Nanobody mutations against an archaeal cytidylate kinase

Target, cytidylate kinase: MIICLSGLPGSNTANISKLLALQLGIKYLSKEALLRKIAKLNKKTLQETEQEVASEEFVEKLRKLLLSEAKNDHVIIDWPLACWAMSEAELRVFLYSAPKQRAEKIIKKEKIPLSDAKRKIDEEEQKLRQNMLKLLGVNIYDVKNFDLAINVDKVGMEGAASVIIRYLKNVKMR

Starting nanobody: QVQLQESGGGLVQPGGSLRLSCAASGTGANLDNAGWYRQAPGKERELVASILLGVVTYYAESVEGRFTISRDNVKNTLYLQMNSLKPEDTAMYYCRDFPSNSWGQGTQVTVSS

The predicted pose of the binder on its target:
């Protein structure tokens, strides 16, 4: 079973994914862990592998790796590219957080003014969206790619995990 | 600390049935998130069936429609009902509790004429 969580930068996707993995007792796979595994399999550096992320060849390697990881395990992944790439995933979730809330996390972490944090988020999102559209011809954040969307600002981290668990209990697996 | 004990294995003819049981003991042993694995000689251990959240079931394609996983929440016991058994089902069968990553000792299932 594959569960994918996605969200824009600063949406707390990693912490929610880790909490859900802990509650279910299943494996959490981060973007970084997946990049390291692909780099090792291809005998490339992490930097070389990151430069290839938006290629069709890389997406196919990612799909094969995820199917292999899920062969004898259940996995949770918090990578937007992986959510888009894995239409076979049993659940794909978009975690929404408003730009102000995402900016506040960046302000706290990097200690920069609010206006700079907002601009940084807008620039990062625009670059990511343009790169995915240019290289893969898709919007990886398109709402049609997800089974469930959650406003994490309204429900918090534990609330988001509880909503996902409730959803899983009510859907047919397969 | 979770301890698991499988039982119910044995020798059976093709087309026969067996019911495996996995009894859990220790603090936090409820098997709400657990599964059955099998390992044939010279092969890798593979997931056969699992249950998540006490109700969501998953089956490997090779056993779908023949095997049924179930759980008794009063006894903290996980079951695997195996019907229409084939020689290819011959393996050591293991119970795993996912939160604790605990494994039982295994129970042998042999399907032979």
């Amino acid at each position: 079973m594959i569960i994918c969580l996605s969200g824009l930068p600063g949406s707390n996707t990693a912490n929610i994914s880790k909490l859900l993995a802990l509650q279910l007792g299943i494996k959490y796979l981060s973007k970084e862990a997946l990049l390291r595994k692909i780099a090792k399999l291809n005998k490339k550096t992490l930097q070389e592998t990151e430069q290839e992320v938006a290629s069709e060849e890389f997406v196919e390697k990612l799909r094969k790796l995820l199917l292999s990881e899920a062969k004898n395990d259940h996995v949770i992944i918090d990578w937007p590219l992986a959510c888009w790439a894995m239409s076979e995933a049993e659940l794909r979730v978009f975690l929404y957080s408003a730009p102000k809330q995402r900016a506040e996390k960046i302000i706290k972490k990097e200690k920069i003014p609010l206006s700079d944090a907002k601009r940084k988020i807008d620039e990062e999102e625009q670059k990511l969206r343009q790169n995915m559209l240019k290289l893969l011809g898709v919007n990886i954040y398109d709402v049609k790619n997800f089974d469930l969307a959650i406003n994490v600002d309204k429900v918090g981290m534990e609330g988001a995990a509880s909503v996902i668990i409730r959803y899983l209990k009510n859907v047919k697996m397969r | 600390q979770v301890q698991l004990q499988e039982s119910g294995g044995g020798l059976v003819q093709p087309g026969g049935s067996l019911r495996l049981s996995c009894a859990a003991s220790g603090t936090g042993a409820n098997l709400d998130n657990a599964g059955w694995y099998r390992q044939a000689p010279g092969k890798e251990r593979e997931l056969v069936a699992s249950i998540l959240l006490g109700v969501v079931t998953y089956y490997a394609e090779s056993v779908e429609g023949r095997f049924t996983i179930s759980r008794d929440n009063v006894k903290n016991t996980l079951y695997l009902q195996m019907n229409s058994l084939k020689p290819e089902d011959t393996a050591m069968y293991y119970c795993r509790d996912f939160p604790s990553n605990s494994w039982g000792q295994g129970t042998q299932v042999t399907v032979s004429s």

The site comprised target Met1, the helix and loop from Leu22 to Ile26, Lys71 to His74, Glu90, and the stretch from Ile165 to Met173. Both chains are numbered sequentially, without antibody numbering. All structures and outcomes here were computed, and none was measured in a laboratory. The starting nanobody, the first working design, had no reliably predicted pose.

Step 1 made Arg96→Met in CDR3, where no contacts could yet be assigned. The complex was predicted to form less readily. The pose stayed uncertain, leaving the loss unexplained.

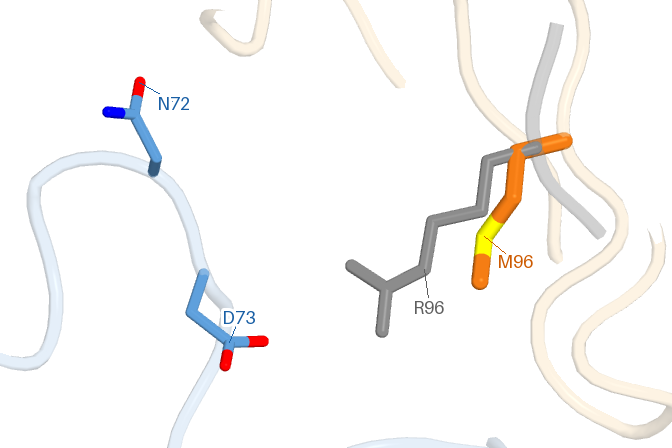
Arg96→Met near target Asn72 and Asp73, with the old side chain gray, the new one orange and target residues blue. These views use one predicted model apiece and draw its polar contacts as dashes; the text follows the consensus of the predictions, so the two can differ.

Step 2 tried Leu53→Phe in CDR2, also without known partners. The predicted outcome for target engagement was a loss, with no dependable pose to interpret.

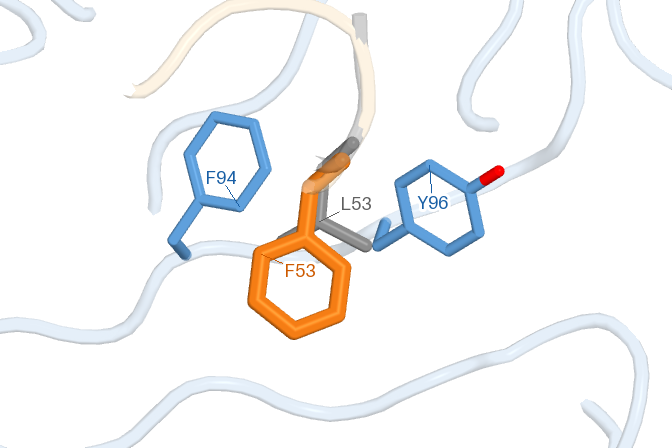
Leu53→Phe near target Phe94 and Tyr96, with the old binder laid onto the new pose.

Step 3 combined Asn33→Phe/Phe98→Ile in CDR1 and CDR3, neither position having established contacts. The variant was predicted to be less able to bind. Its placement remained unresolved, and neither mutation could be singled out.

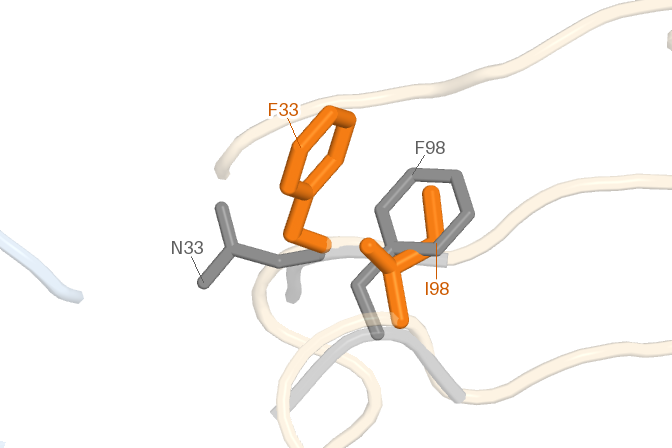
Asn33→Phe/Phe98→Ile, with the old binder laid onto the new pose and no target residue close enough to draw.

Step 4 made Pro99→Leu in CDR3, where the proline had no assignable partner. The modelled complex formed more readily, and this became the working design. A credible pose emerged with Leu99 against target Leu24. Hydrophobic packing probably helped, as might freeing the loop from proline's constraint.

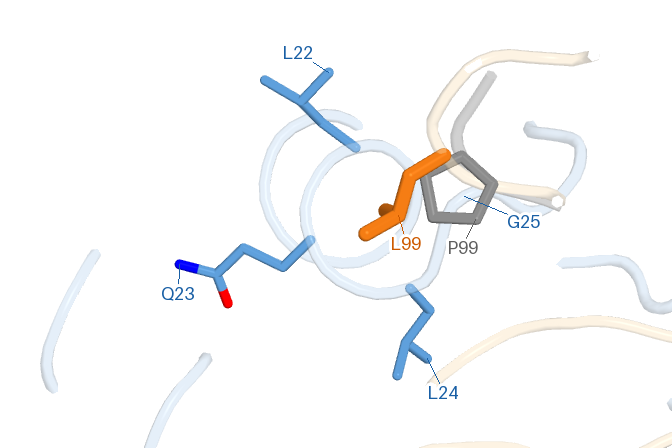
Pro99→Leu beside target Leu22, Gln23, Leu24 and Gly25.

Step 5 paired Val55→Ser/Thr57→Leu in CDR2. Val55 had grazed target Lys169, while Thr57 had no consistent contact. Predicted engagement improved, and both mutations were kept. Ser55 still grazed Lys169, and Leu57 brushed target Met173. Binder Glu44 gained a hydrogen bond to target Asn72. Binder Leu47 traded its contacts with Asn72 for a backbone-to-backbone hydrogen bond with target Lys71 and packing on target His74, while binder Asn33 lost its packing on target Leu24. This resettling may explain the gain, which neither mutation could claim alone.

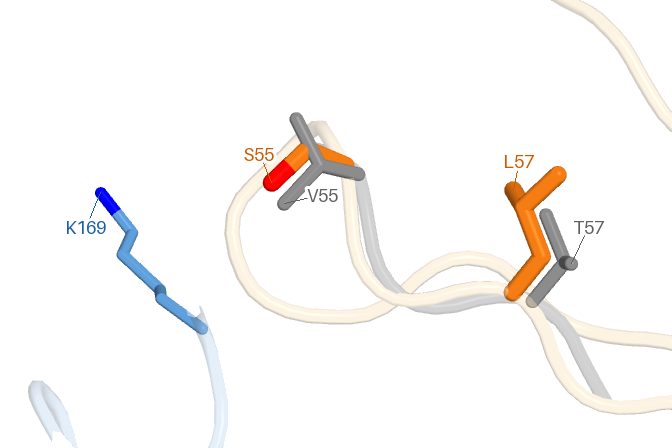
Val55→Ser/Thr57→Leu near target Lys169.

Step 6 tried Asn33→Lys, replacing a residue that lightly touched target Gln23 and Leu24. The variant was predicted to bind far less well. The pose became unreliable, perhaps because a long, charged side chain fitted poorly beside Leu24.

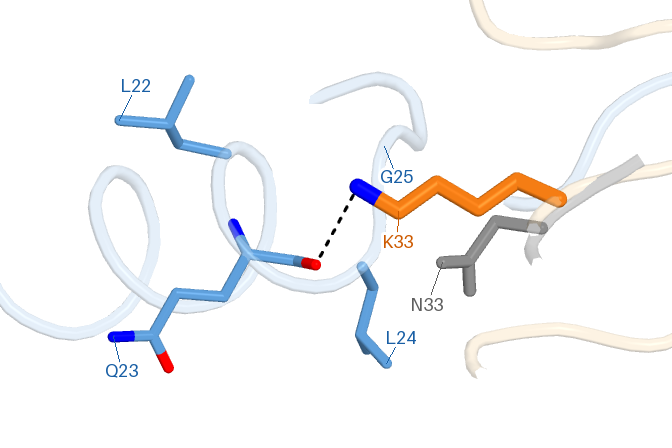
Lys in place of binder Asn33, beside target Leu22, Gln23, Leu24 and Gly25.

Step 7 combined Ser50→His/Leu99→Ile. Ser50, in CDR2, had hydrogen-bonded to target His74, and Leu99 had packed against target Leu24. The complex was predicted to form much less readily, and no trustworthy pose remained. Histidine may have crowded His74, or isoleucine's branching may have disturbed CDR3; the effects were not separated.

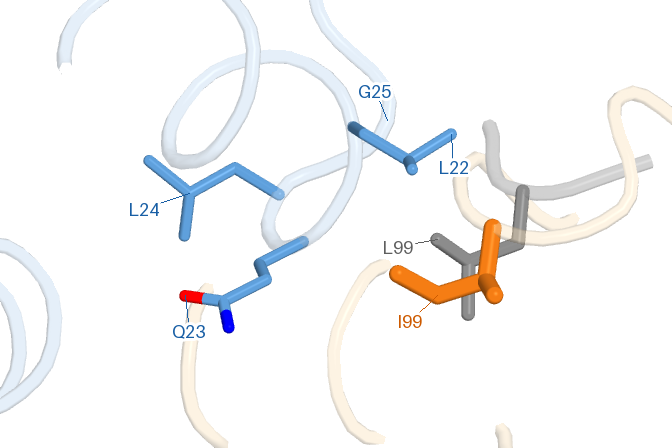
Leu99→Ile beside target Leu22, Gln23, Leu24 and Gly25.

Step 8 made Tyr58→Phe in CDR2, where the ring lay against target Met1 and His74. Predicted engagement was essentially unchanged, and the working design retained tyrosine. Phenylalanine kept the same packing, suggesting that the hydroxyl contributed little.

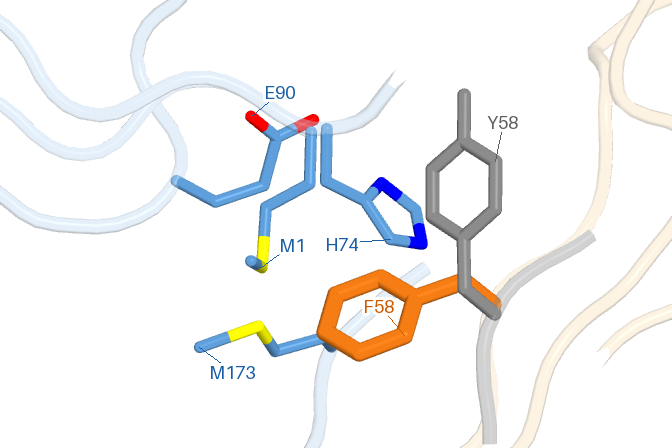
Tyr58→Phe among target Met1, His74, Glu90 and Met173.

Step 9 tested Asn33→Phe alone, at the residue skimming target Gln23 and Leu24. The variant was expected to be far less able to bind, and its pose was uncertain. With both lysine and phenylalanine faring badly, size seemed a likelier problem than charge.

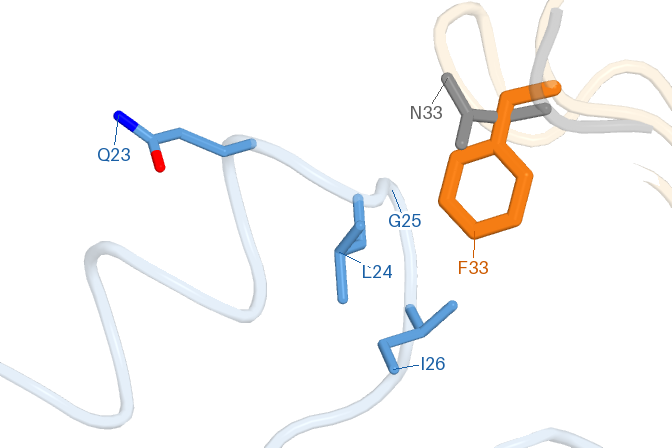
Asn33→Phe near target Gln23, Leu24, Gly25 and Ile26, with the variant laid onto the earlier design's pose.

Step 10 introduced Val56→Trp in CDR2, where valine had packed against target Lys169 and Met173. The modelled complex formed less readily. Tryptophan lay instead against target Met1, Glu90 and Leu168, and binder Glu44 lost its hydrogen bond to target Asn72. The large ring may have nudged the nanobody out of position.

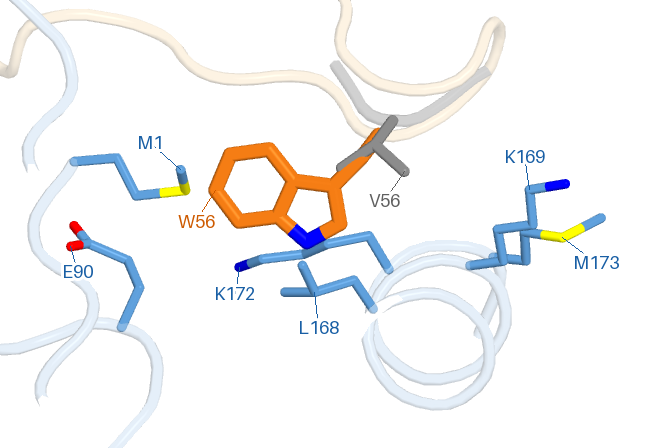
Val56→Trp among target Met1, Glu90, Leu168, Lys169, Lys172 and Met173.

Step 11 revisited Leu53→Phe, with the leucine now nestled against target Leu24, Ile165 and Lys169. The predicted outcome was a large loss, and the nanobody could no longer be placed reliably. This largely nonpolar patch probably accommodated leucine better than a wider, rigid ring.

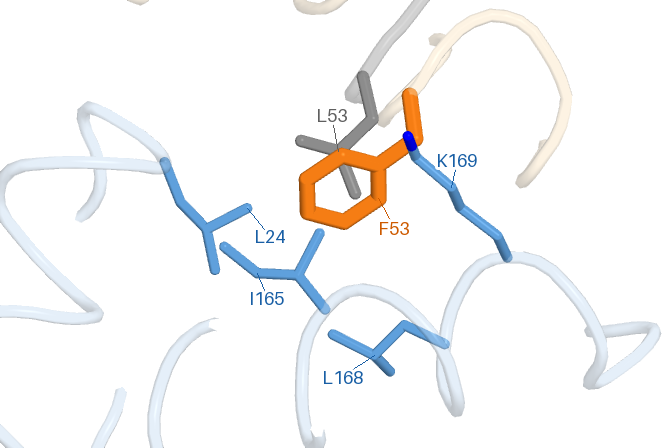
Leu53→Phe among target Leu24, Ile165, Leu168 and Lys169.

Step 12 made Phe98→Gly, removing a CDR3 ring that rested on target Gly25 and His74. The variant was predicted to bind better and became the working design. Gly98 only grazed Gly25, but binder Asn33 regained its packing on target Leu24, and framework Tyr37 and Leu47 packed against target Asp73. Less bulk or a more flexible loop may have let these neighbors settle closer.

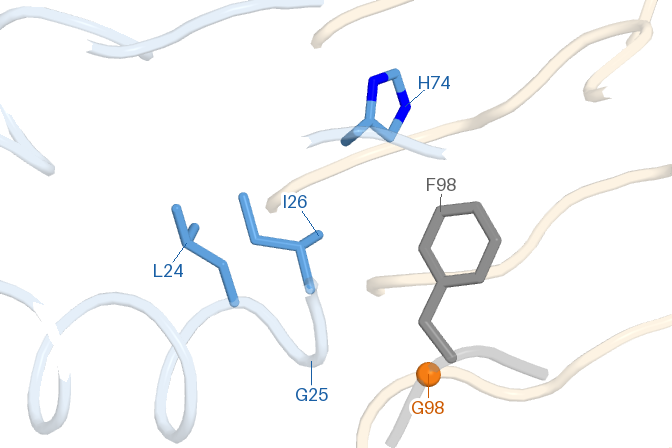
Phe98→Gly beside target Leu24, Gly25, Ile26 and His74.

Step 13 tried Arg96→Thr. The arginine had formed a salt bridge with target Asp73 and a hydrogen bond to the backbone of target Gly25. The complex was predicted to form far less readily, with no dependable pose. Short, neutral threonine presumably could replace neither interaction, and the earlier methionine had also lacked the charge.

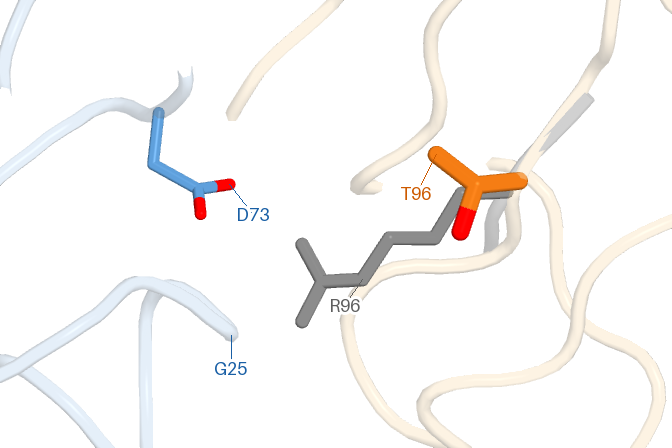
Arg96→Thr near target Gly25 and Asp73.

Step 14 joined Asn33→Trp/Tyr58→Phe. Asn33 had packed on target Leu24, and Tyr58 on target Met1 and His74. Predicted engagement fell sharply, and the pose became uncertain. Tryptophan was the likelier cause, since Tyr58→Phe alone had been tolerated in an earlier working design and other large residues at position 33 had not.

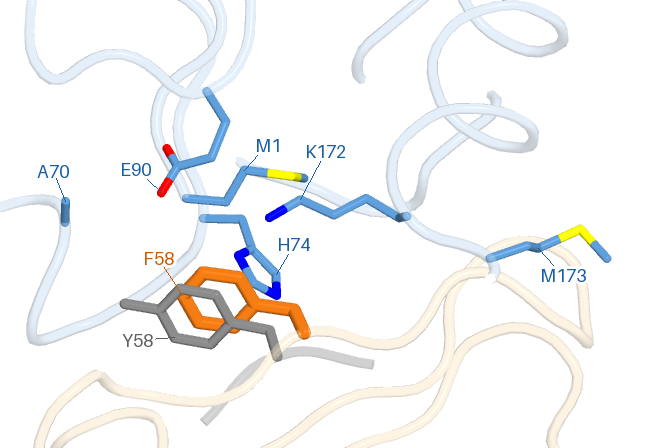
Tyr58→Phe near target Met1, Ala70, His74, Glu90, Lys172 and Met173.

Step 15 combined Arg96→Lys/Leu99→Ala. Arg96 had linked target Asp73 and Gly25, while Leu99 by then only brushed target Leu22 through Gly25. The variant was predicted to be less able to bind. Lys96 kept the salt bridge but lost the Gly25 hydrogen bond, and Ala99 made no lasting contact. Binder Asn33 gained a hydrogen bond to the backbone of target Gln23, which apparently did not compensate. Either mutation could have been responsible.

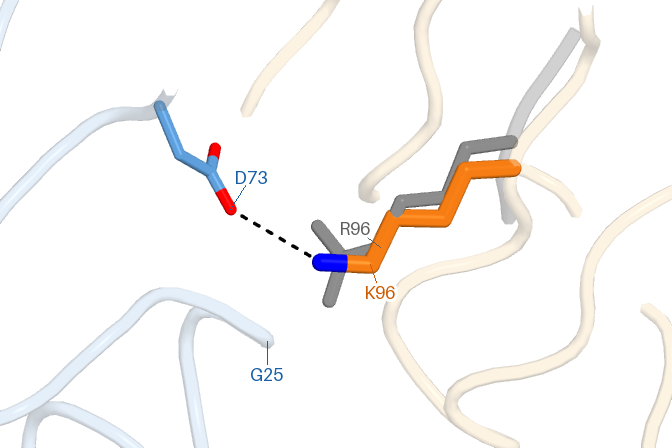
Arg96→Lys near target Gly25 and Asp73.

Step 16 made Leu99→Tyr, replacing the leucine that skirted target Leu22 through Gly25. The modelled complex formed less readily, although tyrosine packed on target Gln23 and hydrogen-bonded to its backbone. These new contacts did not explain the loss.

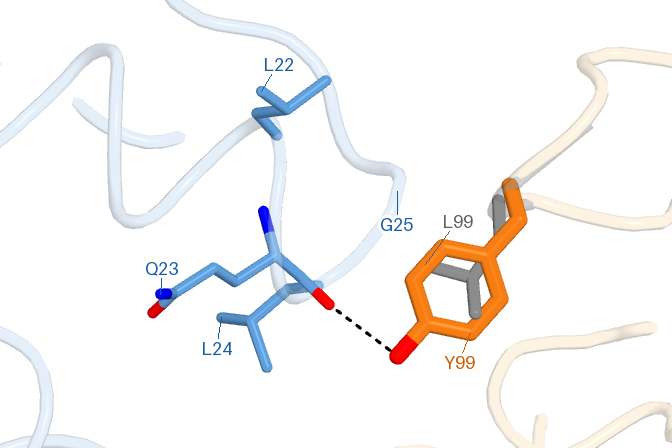
Leu99→Tyr beside target Leu22, Gln23, Leu24 and Gly25.

The best design overall came from step 12 and carried Val55→Ser/Thr57→Leu/Phe98→Gly/Pro99→Leu. It was predicted to bind far better than the start, with moderate confidence in its interface.

Final nanobody: QVQLQESGGGLVQPGGSLRLSCAASGTGANLDNAGWYRQAPGKERELVASILLGSVLYYAESVEGRFTISRDNVKNTLYLQMNSLKPEDTAMYYCRDGLSNSWGQGTQVTVSS

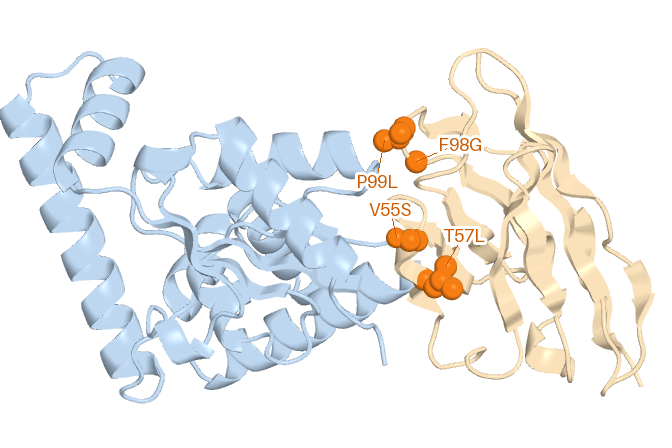
The final complex, with the target pale blue, the binder pale orange and side chains that differ from the start shown as orange spheres.

The predictions favored a polar anchor flanked by closely fitted hydrophobic residues. Binder Arg96 supplied both a charge for target Asp73 and a hydrogen bond to the target Gly25 backbone. Leu53 suited the target's Leu24, Ile165 and Lys169 patch, and either tyrosine or phenylalanine at 58 covered target Met1 and His74, alongside binder Leu52. Ser50 hydrogen-bonded to His74, while framework Tyr37, Glu44 and Leu47 engaged target Lys71 through His74. Ser50, Leu52 and those framework residues were never varied alone, so their requirements remained open.

Elsewhere on the binder, the predictions favored compact asparagine at 33, valine at 56, glycine at 98 and leucine at 99, with Ser55 and Leu57 supported only as a pair. They argued against removing the charge at 96, enlarging position 33, or placing aromatic rings at 53, 56, 98 or 99, even where a ring made new contacts.